The target is the putative pre-16S rRNA nuclease from Betaproteobacteria.

Target sequence: MVLLPRPDWPLPQQGYALGFDFGEQRLGVAGGDLGLALATPLTVIDSAVNDTRFARIAELIAEWQPVWLVVGQPAYPDGQAHPVAALARKFGQRLSGRFNLPVAWVDESYTSNIASQLLHEQHARPRRQKGRLDQLAAQQILQAFFDHYPPIVPPSGSDKEPNHAVSG

Starting minibinder sequence: HRERRRRRRRELFRTAMKIDYRLRELSQDIRENGDDDDDEEVLRILEELEKKVDTILDLIRQEEEEDQ

Backbone model:
């Protein structure tokens, strides 16, 4: 689990978090509080258009006032690069630049057994699922963030941002 | 110390209540509008989460009563 921080930000240790399952057609959204350590599905943003997505995310941020944003990074089980991973990384970078909140990466291979199956199926068949599986995938991503908190913070002044999720 | 703990507990309770409401709203939508086998697995998972949230709410209520 890797943080995409601005280097001078203190890491929030309490508060609400929003988690995202990035897809090209839809964004799954989950929420939870670090103190409760339980993630739950919230909604799906059914749009491929960035302006629409970020307007909806801004509304969620206003409603829940999160201190963390969390993005899943798609990965094959053996660590091979996933085609969507670069797009998900760009999405997380845009979140960081637009909302001035810390963003953490979670490797989707660290989710639970059931959610891992749902995440793989969601990426393979996005149009058949009406966003319900997307929300659950986001829930599993955010739950992994809670389970492995705190994230690894890259050294200040480094230009390295790993493409992979949390390493233990 | 005691006042900071009570304030945090009230914030967590409020958050847990919002989560519970959204979770039950999603479950109800699936029960009313769901129509395939994938929706049953989703509903089962949501019901497990609902039970966890209910347990959290009960624990917070117990702590609130003990501090009165």
């Amino acid at each position: 689990m890797v943080l995409l921080p601005r280097p001078d930000w203190p890491l929030p240790q309490q508060g609400y978090a929003l988690g995202f399952d990035f897809g090209e057609q839809r964004l799954g959204v989950a929420g939870g509080d670090l103190g409760l350590a339980l993630a739950t599905p919230l909604t799906v943003i059914d749009s491929a258009v960035n302006d629409t997505r970020f307007a909806r995310i801004a509304e969620l941020i206003a409603e829940w006032q999160p201190v963390w944003l969390v993005v899943g990074q798609p990965a094959y089980p053996d660590g091979q690069a996933h085609p969507v991973a670069a797009l998900a990384r760009k999405f997380g970078q845009r979140l960081s630049g637009r909302f001035n909140l810390p963003v953490a990466w979670v490797d989707e291979s660290y989710t639970s057994n059931i959610a891992s199956q749902l995440l793989h199926e969601q990426h393979a068949r996005p149009r058949r699922q009406k966003g319900r599986l997307d929300q659950l995938a986001a829930q599993q991503i955010l739950q992994a963030f809670f389970d492995h908190y705190p994230p690894i913070v890259p050294p200040s002044g480094s230009d390295k941002e790993p493409n992979h999720a949390v390493s233990g | 110390h005691r006042e900071r703990r009570r304030r945090r507990r009230r914030e967590l309770f409020r958050t847990a209540m919002k989560i519970d409401y959204r979770l039950r709203e999603l479950s109800q939508d699936i029960r009313e509008n769901g129509d395939d086998d994938d929706d049953e697995e989703v509903l089962r998972i949501l019901e497990e989460l609902e039970k966890k949230v209910d347990t959290i709410l009960d624990l917070i209520r117990q702590e609130e009563e003990e501090d009165q």

Every structure and outcome here is a computed prediction, with no affinity measurement behind it.

We begin with R22D, which is expected to reduce affinity. In the first helix of the parent, our best design so far, R22 lies against the target's L42 and forms a salt bridge with its E63. The variant has no reliable pose, but a short acid would plausibly lose that packing and repel E63.

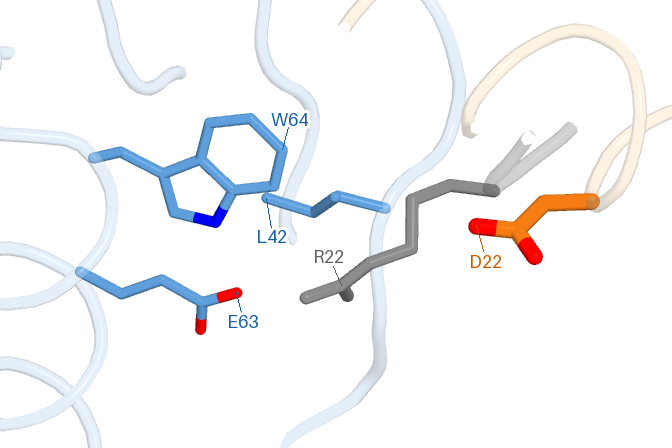
R22D near the target's L42, E63 and W64, with the old side chain gray, the new one orange and target residues blue. Only one of the repeated predictions is pictured each time, with dashes for its possible hydrogen bonds; a bond that most other predictions lack is treated as absent in the text.

With E41N, in the binder's second helix, predicted binding is unchanged. The glutamate only grazes the target's I114, and the asparagine finds no lasting partner, so this charge seems to contribute little. We keep the parent.

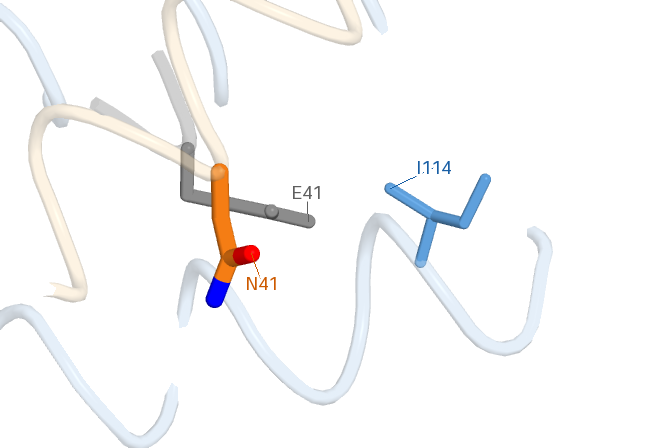
E41N beside the target's I114.

K18P is computed to be unfavorable. The parent's lysine rests on the target's W64, while the variant cannot be placed with confidence. Proline lacks both that long side chain and the backbone NH a helix needs, so it may disturb the first helix as well as the contact.

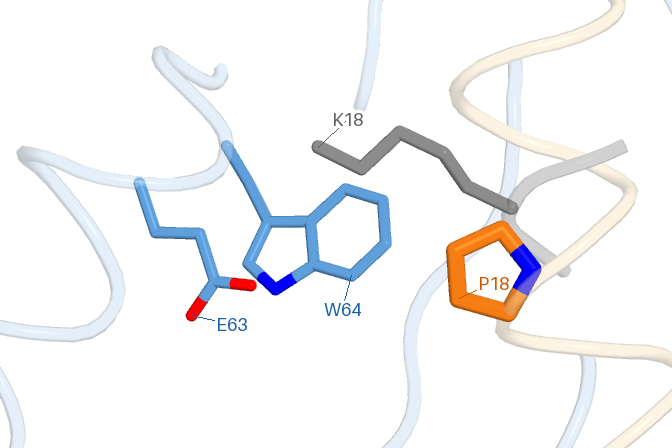
K18P with the target's E63 and W64.

Next comes I30V, and predicted binding is greatly improved. Both side chains, late in the first helix, lie against the target's R132. The gains appear elsewhere: binder D36 and D39 form hydrogen bonds to the target's Q129, and binder D38 meets its L118. Perhaps removing one carbon lets this end of the binder settle closer. This variant becomes the parent.

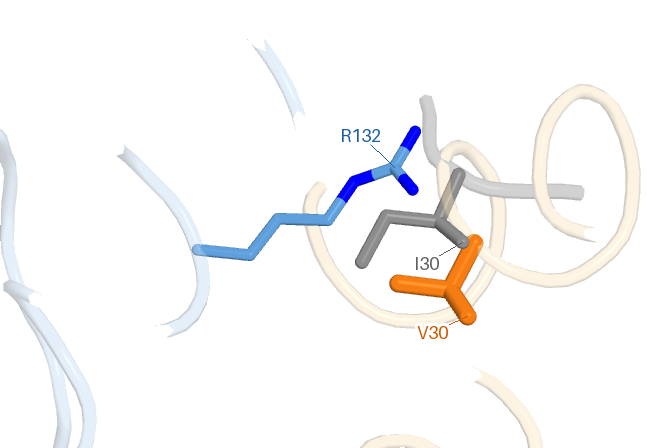
I30V against the target's R132.

Together, L12E, R22Y and V42I are expected to enhance affinity. Y22 keeps the arginine's packing on the target's L42 and W64, and trades the salt bridge to E63 for a hydrogen bond, a natural role for a ring tipped with a hydroxyl. Binder I42 extends beyond the valine's partner, target L136, to R132 and L133. E12 still touches the target's L36 but brings a like charge near its D33. We cannot divide the credit, and all three mutations go forward.

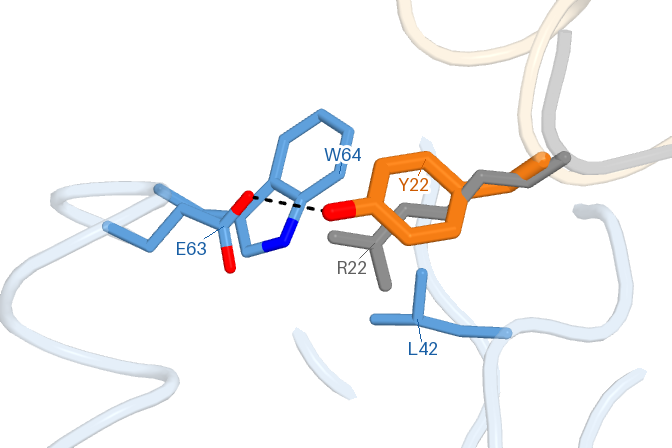
R22Y among the target's L42, E63 and W64.

The combination K18S, L23P and I42L is computed to be strongly unfavorable. In the parent, K18 engages the target's E63 and W64, L23 covers its P41, and I42 meets its R132, L133 and L136. No dependable pose emerges for the variant. A proline within the first helix is a likely culprit, though the shortened residue 18 or reshaped residue 42 could also matter.

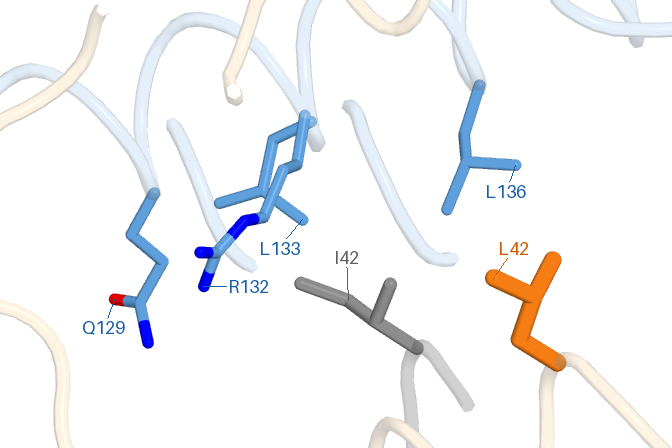
I42L, laid onto the parent's pose, with the target's Q129, R132, L133 and L136.

D38K leaves predicted binding essentially unchanged. Early in the second helix, the aspartate pairs with the target's R125 but sits near its E121. Lysine reverses the arrangement, pairing with E121 and facing the like charge of R125, while still touching L118. On this mixed patch either charge seems to buy one attraction and one repulsion. D38 stays.

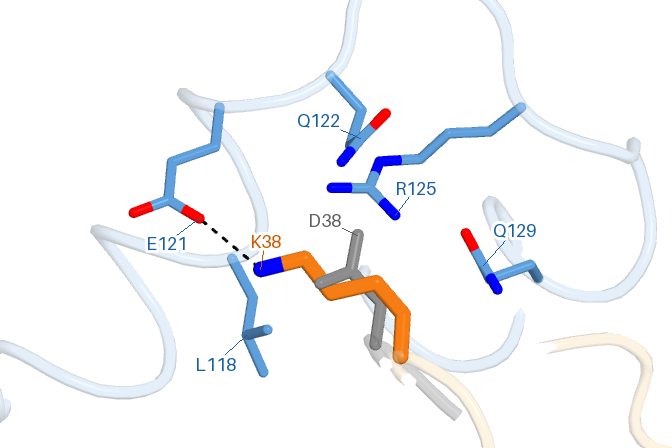
D38K with the target's L118, E121, Q122, R125 and Q129.

For T15S, predicted binding is improved. Threonine in the first helix simply leans on the target's Y16, whereas serine packs against both Y16 and D33 and hydrogen bonds to each. Losing the methyl group probably lets the hydroxyl reach these partners. Nearby, binder I19 gains the target's G32 and L38, and E12 no longer crowds its D33, although a few packing contacts elsewhere lapse. S15 joins the parent.

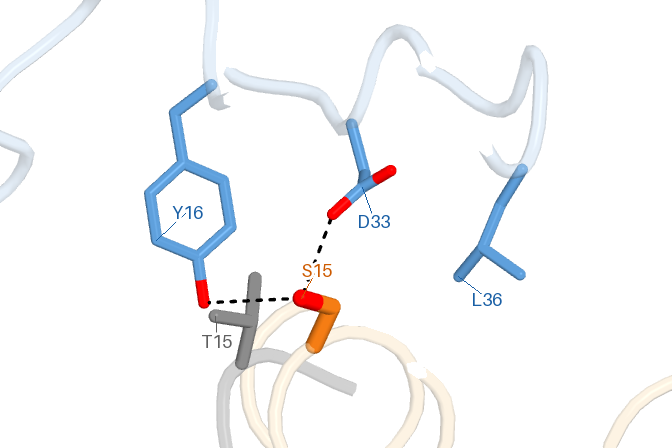
T15S with the target's Y16, D33 and L36.

E66A makes no appreciable difference to predicted binding. At the far end of the second helix, neither residue holds a contact with the target, so indifference is unsurprising. We retain the glutamate.

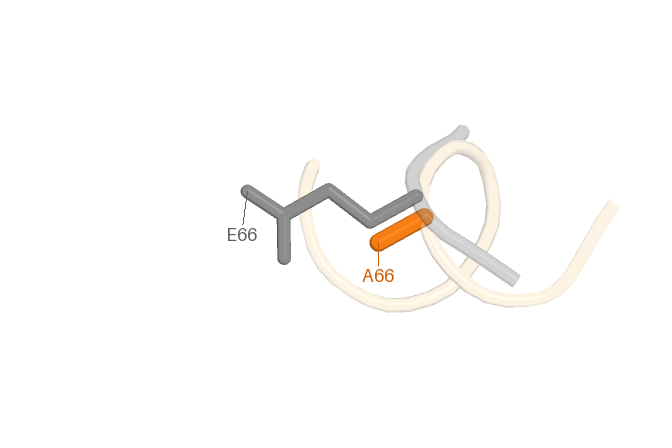
E66A, with no target residue close enough to draw.

N33L is expected to reduce affinity sharply. The asparagine, at the end of the first helix, only brushes the target's R128 and R132, yet the leucine variant has no trustworthy pose. Such light contacts do not explain so large a loss. A hydrophobic side chain may be ill suited to these charged surroundings.

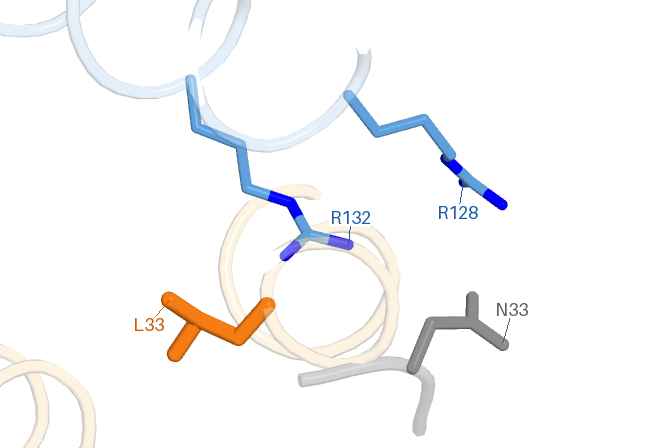
N33L, laid onto the parent's pose, near the target's R128 and R132.

Now take R8S, V30T and D38G, which together are computed to be unfavorable. S8 gives up the arginine's packing and hydrogen bond with the target's Q14. G38 loses the aspartate's salt bridge to target R125 and hydrogen bond to H123. T30 keeps the contact with target R132 and adds a hydrogen bond, but binder S15 loses both of its own. The lost polar contacts may outweigh the gain, though no single mutation can be blamed.

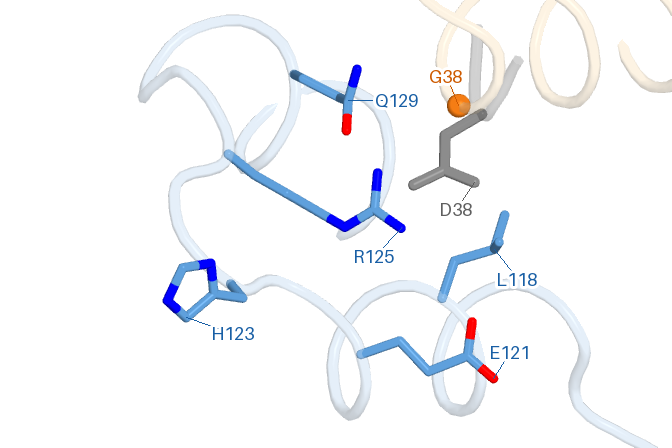
D38G with the target's L118, E121, H123, R125 and Q129.

Predicted binding holds steady with K52R. The lysine in the second helix packs against the target's L38, while arginine only skims A37, L38 and Q143. The charge is preserved and no firm contact is added, so the parent stands.

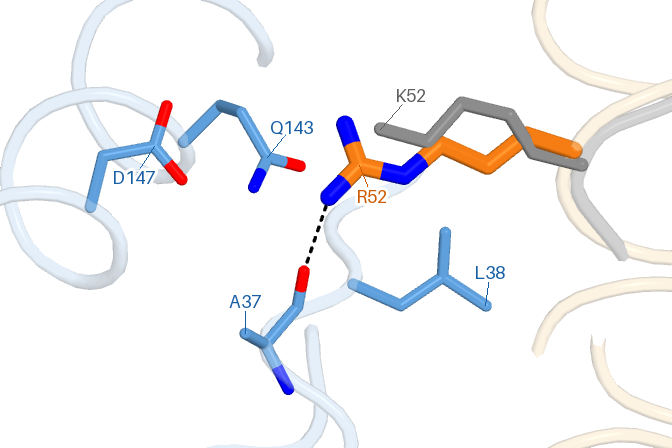
K52R near the target's A37, L38, Q143 and D147.

N33Q is computed to be neutral. Like asparagine, glutamine makes only glancing contact with the target's R128 and R132. Set beside the leucine result, this suggests that polarity matters more here than exact length. We keep N33.

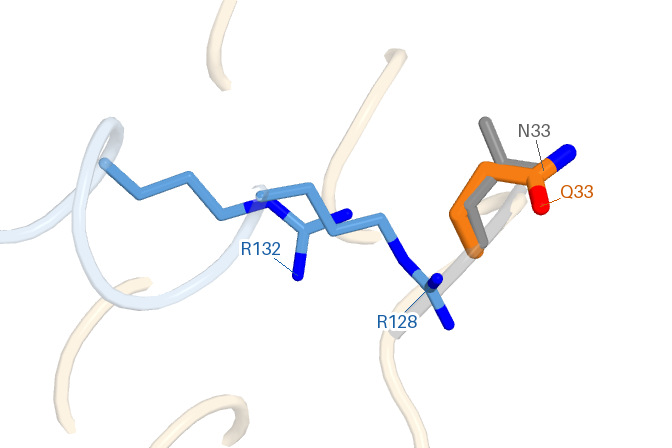
N33Q near the target's R128 and R132.

With E41D, I45L and I56L, all in the second helix, predicted binding is greatly reduced. D41 loses faint contacts with the target's I114 and L118. L45 keeps target I114 but lets go of L136, and L56 shifts from target L38 to L36. Since position 41 tolerated asparagine earlier, suspicion falls on the leucines, whose different branching may fit these hydrophobic surfaces less well. Neither is tested alone.

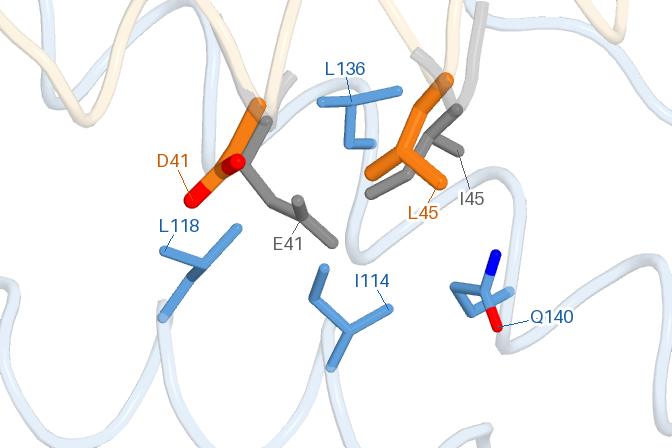
I45L and E41D with the target's I114, L118, L136 and Q140.

The set Y22N, I42M and I45R is expected to reduce affinity. N22 still touches the target's W64 but loses L42 and the hydrogen bond to E63. M42 spreads onto target P41, R132 and Q135, keeping L136 but leaving L133. R45 loses target I114 and puts a charged residue against L136. Binder S15 also parts from the target's Y16. Poorer hydrophobic fit is a plausible reading, but the three effects cannot be separated.

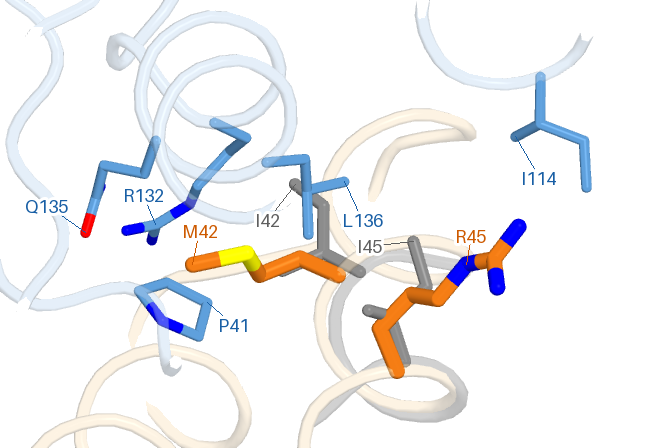
I42M and I45R, with the parent laid onto the new pose, near the target's P41, I114, R132, Q135 and L136.

E11I is computed to be unfavorable. This first-helix glutamate only just reaches the target's Q14, and isoleucine makes no persistent contact. The contacts say little about why, although an exposed position generally suits a polar side chain better.

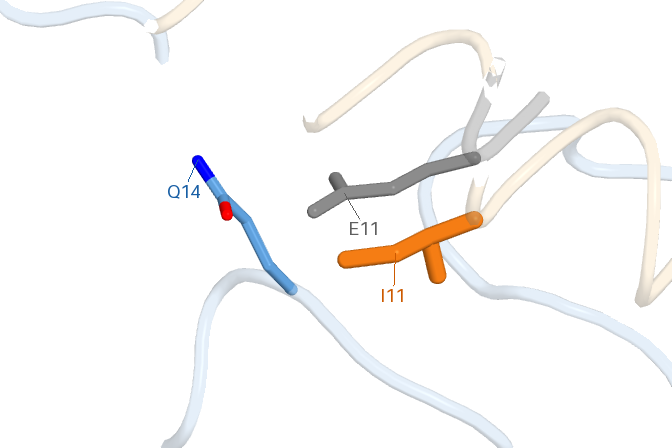
E11I near the target's Q14.

For A16M, predicted binding is reduced. Methionine turns the alanine's faint touch on the target's L36 into real packing. However, the neighboring binder S15 loses its hydrogen bonds to target Y16 and D33, and binder E12 again approaches D33. The extra bulk probably shifts the first helix, costing more than it gains.

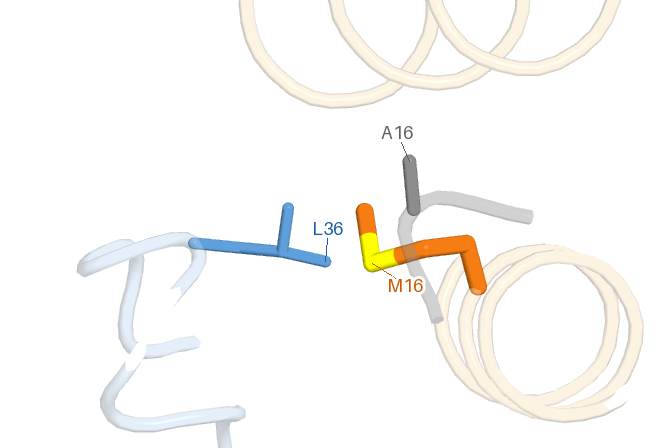
A16M against the target's L36.

The best design overall is therefore the T15S variant, which carries L12E, T15S, R22Y, I30V and V42I. Its modelled interface is confident, and its predicted binding is greatly improved over the start.

Final sequence: HRERRRRRRREEFRSAMKIDYYLRELSQDVRENGDDDDDEEILRILEELEKKVDTILDLIRQEEEEDQ

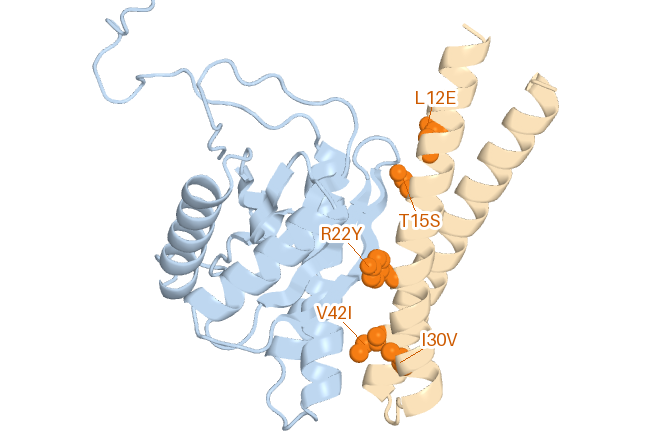
The final complex, with the target pale blue, the binder pale orange and side chains that differ from the start as orange spheres.

So what does this target want? Along the binder's first helix, the predictions favor a small hydroxyl at 15 for the target's Y16 and D33, with a small neighbor at 16. They favor long side chains at 18 and 22, here lysine and tyrosine, that cover target W64 and engage E63. Binder I19 and L26 supply hydrophobic packing on the target's strands, and valine is preferred to isoleucine at 30, against target R132.

On the second helix, the favored design uses isoleucines at 42 and 45 for the target's I114, L133 and L136, and at 56 for its L38, though these are varied only in combinations. Binder D29, D36 and D39 answer the target's R128, Q129 and R132, while position 38 accepts either charge. The predictions argue against proline in the first helix, an acid at 22, bulk at 16, and hydrophobic replacements at 11 or 33.